# Side-chain swaps in a nanobody against a palmitoyl-protein hydrolase

The surface this nanobody covered, on a palmitoyl-protein hydrolase from Pancrustacea, combined a helical face, a neighbouring loop and the start of the chain. Every structure and effect on binding here came from a prediction model's assessment of the interface, and none was measured.

Target sequence: MRLAFDLLKSRIESIIAKEISNGIPAQRIVLGGFSQGGALALYAGLTGLYTLGGVIALSCWLPLHKEFNCSGKESVPVLQLHGDCDPVVPYRWGQLSSTTLKNSLRNHEFKTYEGLAHQSSKEELDDVKIFLSKVLKP

Starting nanobody: QVQLVETGGGLVQPGGSLKLSCAASGSTISEYFVGWYRQAPGKQRELVATMTAQGGTDSEDSVKGRFTISRDNAKNTVYLQMNSLKPEDTAVYYCNAADLDWDPYEYWGQGTQVTVSS

Backbone model:
Amino acid sequence: MRLAFDLLKSRIESIIAKEISNGIPAQRIVLGGFSQGGALALYAGLTGLYTLGGVIALSCWLPLHKEFNCSGKESVPVLQLHGDCDPVVPYRWGQLSSTTLKNSLRNHEFKTYEGLAHQSSKEELDDVKIFLSKVLKP
Amino acid sequence: QVQLVETGGGLVQPGGSLKLSCAASGSTISEYFVGWYRQAPGKQRELVATMTAQGGTDSEDSVKGRFTISRDNAKNTVYLQMNSLKPEDTAVYYCNAADLDWDPYEYWGQGTQVTVSS
Repeated sequence: MRLAFDLLKSRIESIIAKEISNGIPAQRIVLGGFSQGGALALYAGLTGLYTLGGVIALSCWLPLHKEFNCSGKESVPVLQLHGDCDPVVPYRWGQLSSTTLKNSLRNHEFKTYEGLAHQSSKEELDDVKIFLSKVLKP
Repeated sequence: QVQLVETGGGLVQPGGSLKLSCAASGSTISEYFVGWYRQAPGKQRELVATMTAQGGTDSEDSVKGRFTISRDNAKNTVYLQMNSLKPEDTAVYYCNAADLDWDPYEYWGQGTQVTVSS
């Protein structure tokens, strides 16, 4: 599992590098994902080469919590979103991840959606739009 | 495999104190998220207090200032010091140890009853 996430992190960083070479600064790039994709977004976004404009973490956990080190990324905005009825990625894993993230980051928000399972919702996506408006200002 | 056993529950009067212990066996939990959860009759299990692998702590607003989570790595044991107990703290208290790795997993104790009543 760890090796697969390292390979995927490298692929994510190659995509980011291509966007930068096309003239988009790293601070205008937001990385997001759902479930394991959200775990990858947290890992790549907070431990990678670039200081991004933000990370959006949907219904997921912070992998490698024992070794987590976001040195140099403390100001990267992070939005976690999680349904409190999620049986696939238990809500408490989002809560535990939030504890580590808020102790390490200056700009961290964890939003809870009552009654939501392992799925997305309109309310959730509206909150993502609000977050994007804040971190991608002109 | 990790096995968790809670002790220290019981009957206590309002304003009293209890210290819960969660002894772990089978493997070391010093690098796990550890936490205490509680479940009152007819309610969902809720987080009470947690400690990260790095020693950072957090707790539910209703218990802040009254409950303190700690651990003793030499004894492979997690504690919950509960002060200024109230009747609404009555619940079964569960210990949890979670390893949020790439294949995340967790372990639960069987629970210990805390009853706060005059």

On the target, the helical face ran from R92 to N103 and the loop from W61 to K66. Numbering is sequential along each chain, rather than following an antibody scheme. Every swap was in the binder, and each round was built on and compared with the current lead.

## Round 1: A98L

A98L decreased predicted affinity. This CDR3 alanine had only grazed the target's H65 and L96. Leucine reached target W93, but binder Q54 lost its hydrogen bond to the backbone of target K66, and packing against target R2 and R92 thinned. The extra bulk may have unsettled its neighbours.

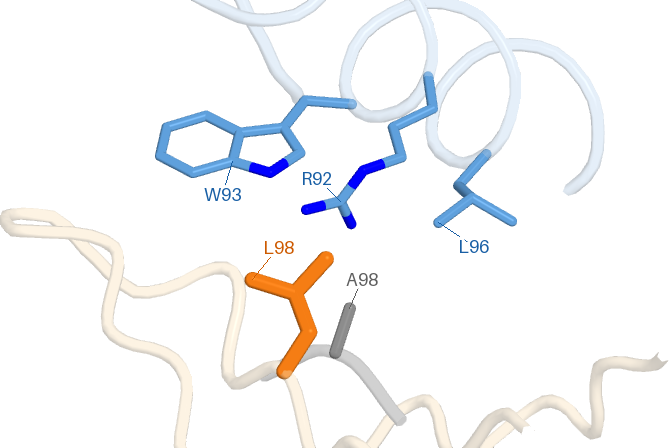
A98L beside target R92, W93 and L96, with the old side chain gray, the new one orange and target residues blue. Dashes in these pictures mark polar contacts in a single prediction; only those that persist from model to model count as bonds in the text.

## Round 2: P104E

P104E was predicted to be damaging. The CDR3 proline had rested on target W61 and W93, whereas glutamate found no stable partner. Despite new contacts elsewhere, binder L100 and D101 lost their backbone hydrogen bonds to the target loop. Proline probably both fitted the tryptophans and held CDR3 in shape.

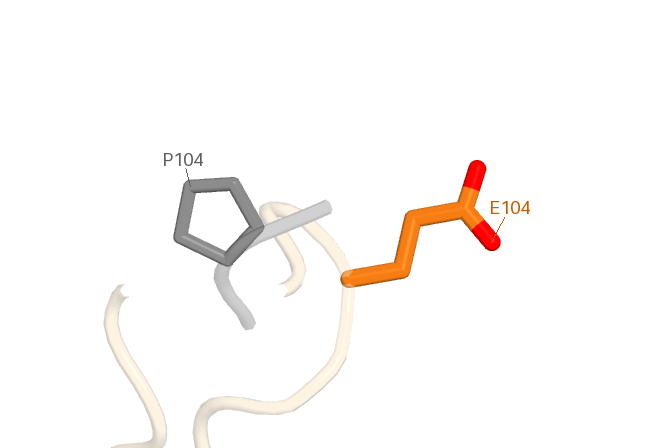
P104E, with the old binder laid onto the new pose and no target residue near enough to draw.

## Round 3: L100D

With L100D, predicted affinity fell sharply, and the model could not place the binder reliably. This CDR3 leucine had nestled among target W61, H65, W93 and L96 while its backbone bonded to L64 and H65. Burying a charge in such greasy surroundings was probably costly.

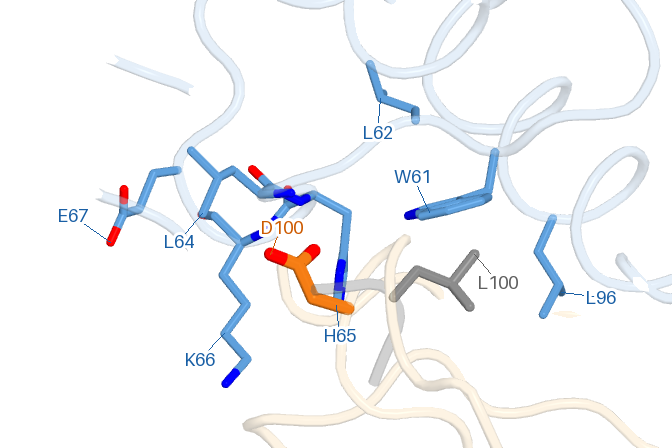
L100D laid onto the earlier pose, among target W61, L62, L64, H65, K66, E67 and L96.

## Round 4: W102F, D103F and E106M

Together, W102F, D103F and E106M were predicted to be severely damaging. No trustworthy pose emerged. In CDR3, W102 had covered a patch including target F5, Y43, P63 and L64, D103 had touched target M1, and E106 had formed a salt bridge with target R92 and a hydrogen bond with W93. Methionine could supply neither bond, a plausible cost, though no swap was tested alone.

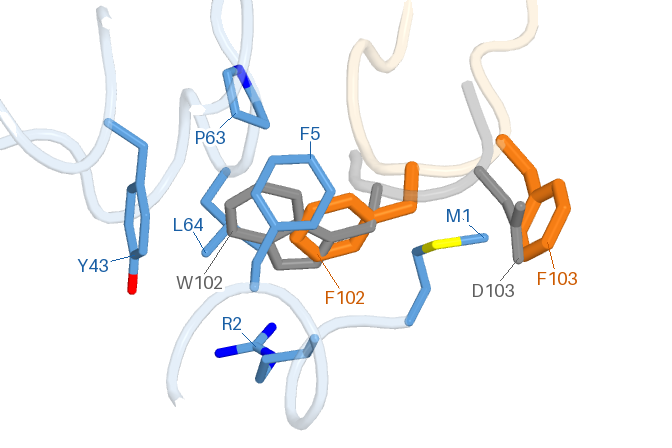
W102F and D103F near target M1, R2, F5, Y43, P63 and L64.

## Round 5: F33V

F33V increased predicted affinity and became the current lead. In CDR1, valine sat against target H65 and L96, as phenylalanine had. Elsewhere, binder A53 met target K66 and binder D99 gained a hydrogen bond to H65, although binder L100 left target W61 and binder K64 neared the like-charged target K102. The interface may have settled better overall, but these mixed changes offered no clear cause.

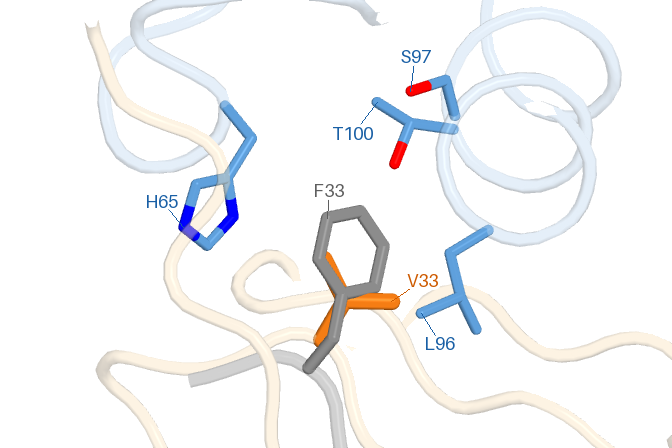
F33V beside target H65, L96, S97 and T100.

## Round 6: D103Y

D103Y was predicted to be advantageous and joined V33 in the current lead. Both side chains lay against target M1, which binder W102 now stopped touching. An aromatic ring may suit methionine better than a carboxylate does, but the contacts did little to explain the gain.

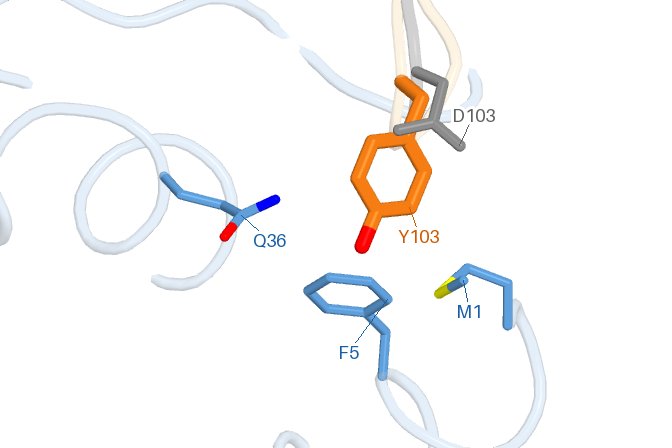
D103Y with target M1, F5 and Q36.

## Round 7: T52D, D58E and Y103Q

The combination of T52D, D58E and Y103Q greatly decreased predicted affinity. In CDR2, D52 traded threonine's packing on target T99 and T100 for a hydrogen bond to T100. Binder E58 kept the salt bridge to target K102 and bonded to T99, while binder Q103 still touched target M1. The added hydrogen bonds perhaps failed to repay the cost of pulling polar groups from water, but the blame could not be assigned.

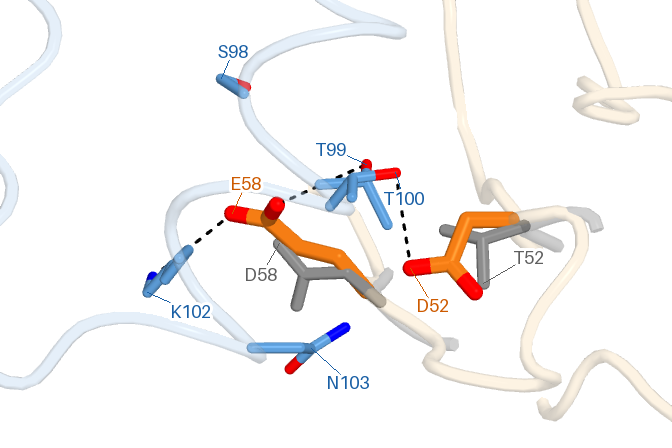
T52D and D58E along target S98, T99, T100, K102 and N103.

## Round 8: G56S

Predicted affinity decreased with G56S. The CDR2 glycine had barely reached target N103, and serine packed against it. No contact was lost, so the decline went unexplained.

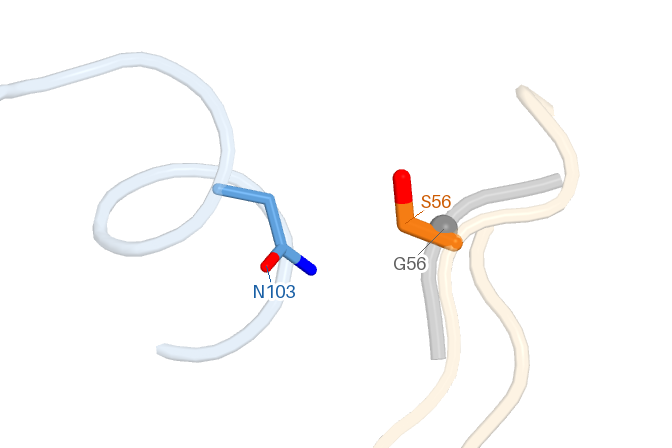
G56S next to target N103.

## Round 9: N96I

N96I was predicted to be tolerated, with no clear gain, and was not kept. At the base of CDR3, asparagine had brushed target L96, and isoleucine brushed both L96 and R92. New hydrogen bonds to target Q95 and T99 apparently balanced losses at H65 and W93.

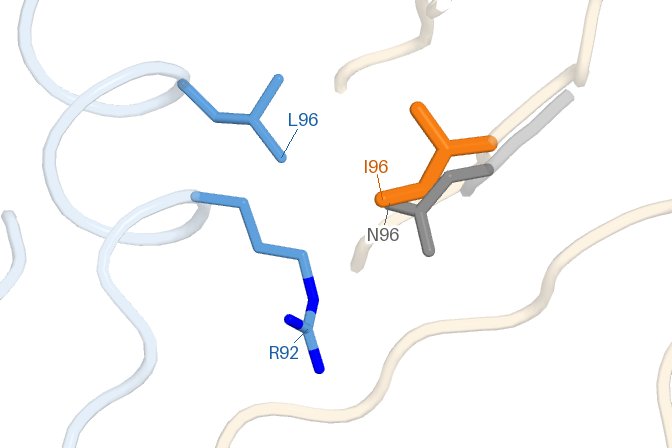
N96I near target R92 and L96.

## Round 10: N96R

N96R brought a steep decrease in predicted affinity. The model found no convincing pose. Since neutral asparagine and isoleucine had both fitted, arginine's length or its positive charge near target R92 was the likely problem.

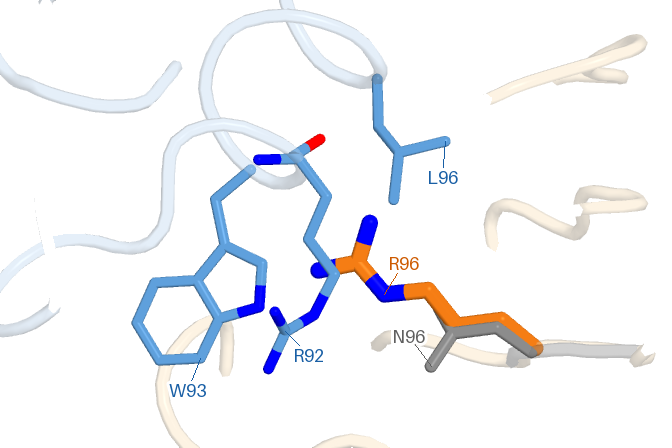
N96R laid onto the earlier pose, near target R92, W93 and L96.

## Round 11: V33Y, G56V and W102E

V33Y, G56V and W102E together increased predicted affinity, and all entered the current lead. Binder Y33 kept the packing on target H65 and L96 and added hydrogen bonds to T100 and the L96 backbone. Binder V56 leaned on target N103. Binder E102 gave up tryptophan's broad hydrophobic patch to lie against target A4 and F5, bonding to the F5 backbone. Binder L100 also regained target W61 and L96. Any of these could have helped, and no single swap could claim the credit.

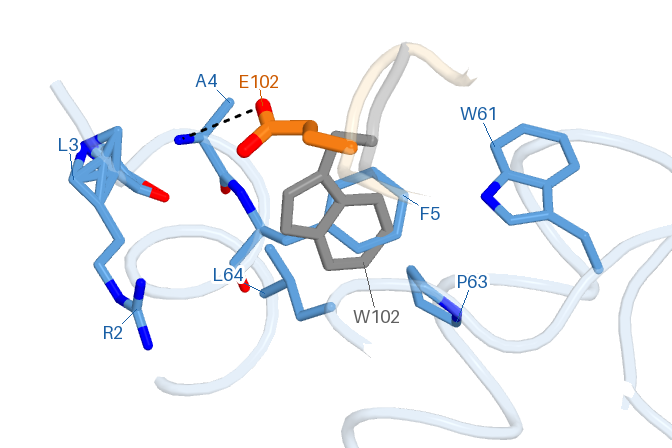
W102E with target R2, L3, A4, F5, W61, P63 and L64.

## Round 12: Y33V, L100T and E106Y

The set Y33V, L100T and E106Y was predicted to be highly damaging. The binder's position became uncertain. The swaps removed the hydroxyl that bonded to the target helix, shortened the leucine beside target W61 and W93, and took away the charge paired with target R92. Valine at binder position 33 had served earlier, making the other two swaps likelier culprits.

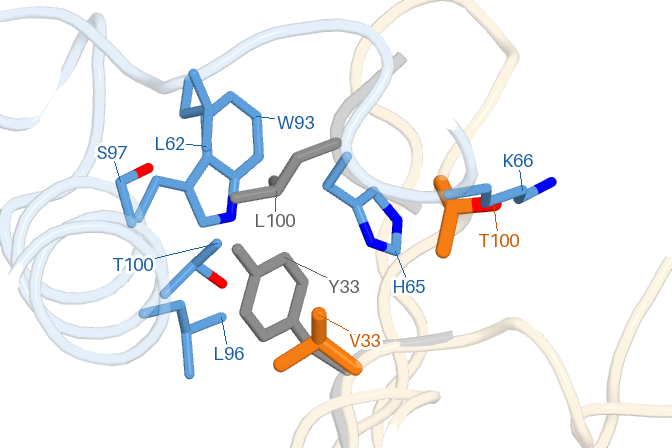
L100T and Y33V laid onto the earlier pose, with target L62, H65, K66, W93, L96, S97 and T100.

## Round 13: D58Q, L100Q and Y103S

Predicted affinity dropped markedly with D58Q, L100Q and Y103S. Binder Q58 bonded to target T99 but lost the K102 salt bridge. Binder Q100 bonded to target S97 and the W93 backbone, yet no longer packed on W93 or L96. Binder S103 had no lasting contact, where tyrosine had skimmed target Q36. Hydrogen bonds seemed a poor trade for the lost charge pair and hydrophobic fit.

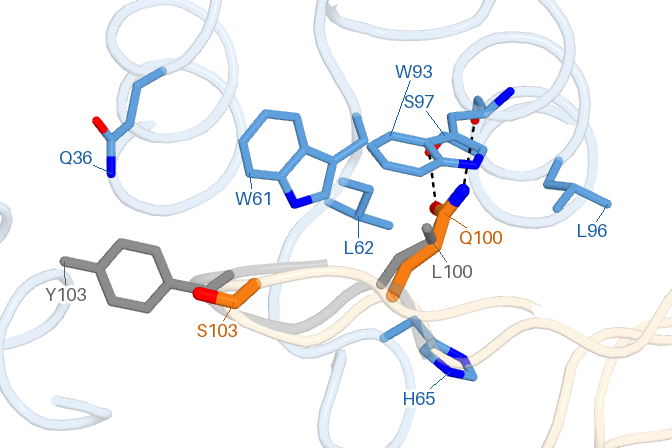
L100Q and Y103S with target Q36, W61, L62, H65, W93, L96 and S97.

## Round 14: T57I, L100Q and P104A

T57I, L100Q and P104A were jointly predicted to be very damaging. In CDR2, I57 lost threonine's faint contact with target T99. Binder Q100 made the same new hydrogen bonds but left target L96, and binder A104 kept target W93 while losing W61. Every polar replacement for L100 had fared badly, suggesting a need for a hydrophobic side chain, although only aspartate was tested alone.

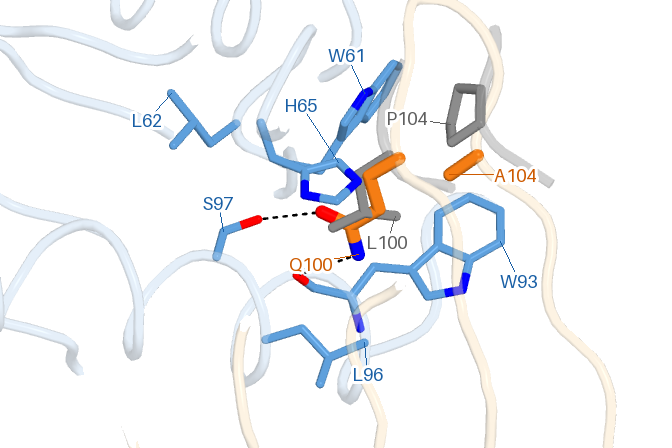
L100Q and P104A with target W61, L62, H65, W93, L96 and S97.

## Round 15: Y103K

Y103K left predicted affinity essentially unchanged and was not carried forward. Lysine made no persistent contact, but tyrosine had only skimmed target Q36, so there was apparently little to lose.

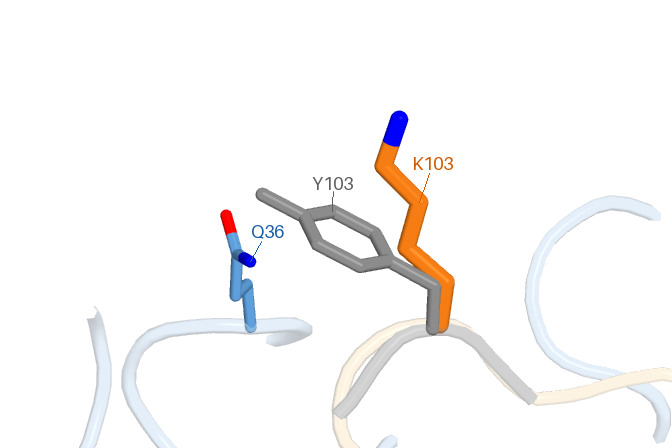
Y103K near target Q36.

## What the target wants from a binder

The best design came from round 11 and carried F33Y, G56V, W102E and D103Y relative to the start. Its modelled interface was confident, and its predicted affinity was far higher than the starting nanobody's.

Final sequence: QVQLVETGGGLVQPGGSLKLSCAASGSTISEYYVGWYRQAPGKQRELVATMTAQGVTDSEDSVKGRFTISRDNAKNTVYLQMNSLKPEDTAVYYCNAADLDEYPYEYWGQGTQVTVSS

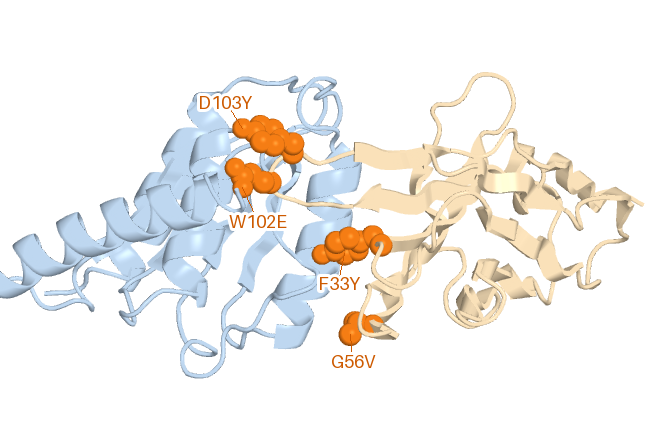
The final complex, with the target pale blue, the binder pale orange and the changed side chains as orange spheres.

The predictions favored a hydrophobic centre, with binder L100 and P104 against target W61 and W93, and CDR3 backbone hydrogen bonds to the target loop. Around it, the best design retained acidic binder residues facing basic target ones: D58 with K102, D99 with K66, and E106 with R92. None of these pairs was tested alone.

At binder position 33, the favored design had tyrosine packing on target H65 and L96 and bonding to the helix, alongside valine at 56 and glutamate at 102. Position 103 accepted tyrosine or lysine.

The predictions argued against polar residues at binder position 100, glutamate at 104, leucine at 98, arginine at 96 and serine at 56. Extra hydrogen bonds were no guarantee of a predicted gain, particularly when they replaced packing.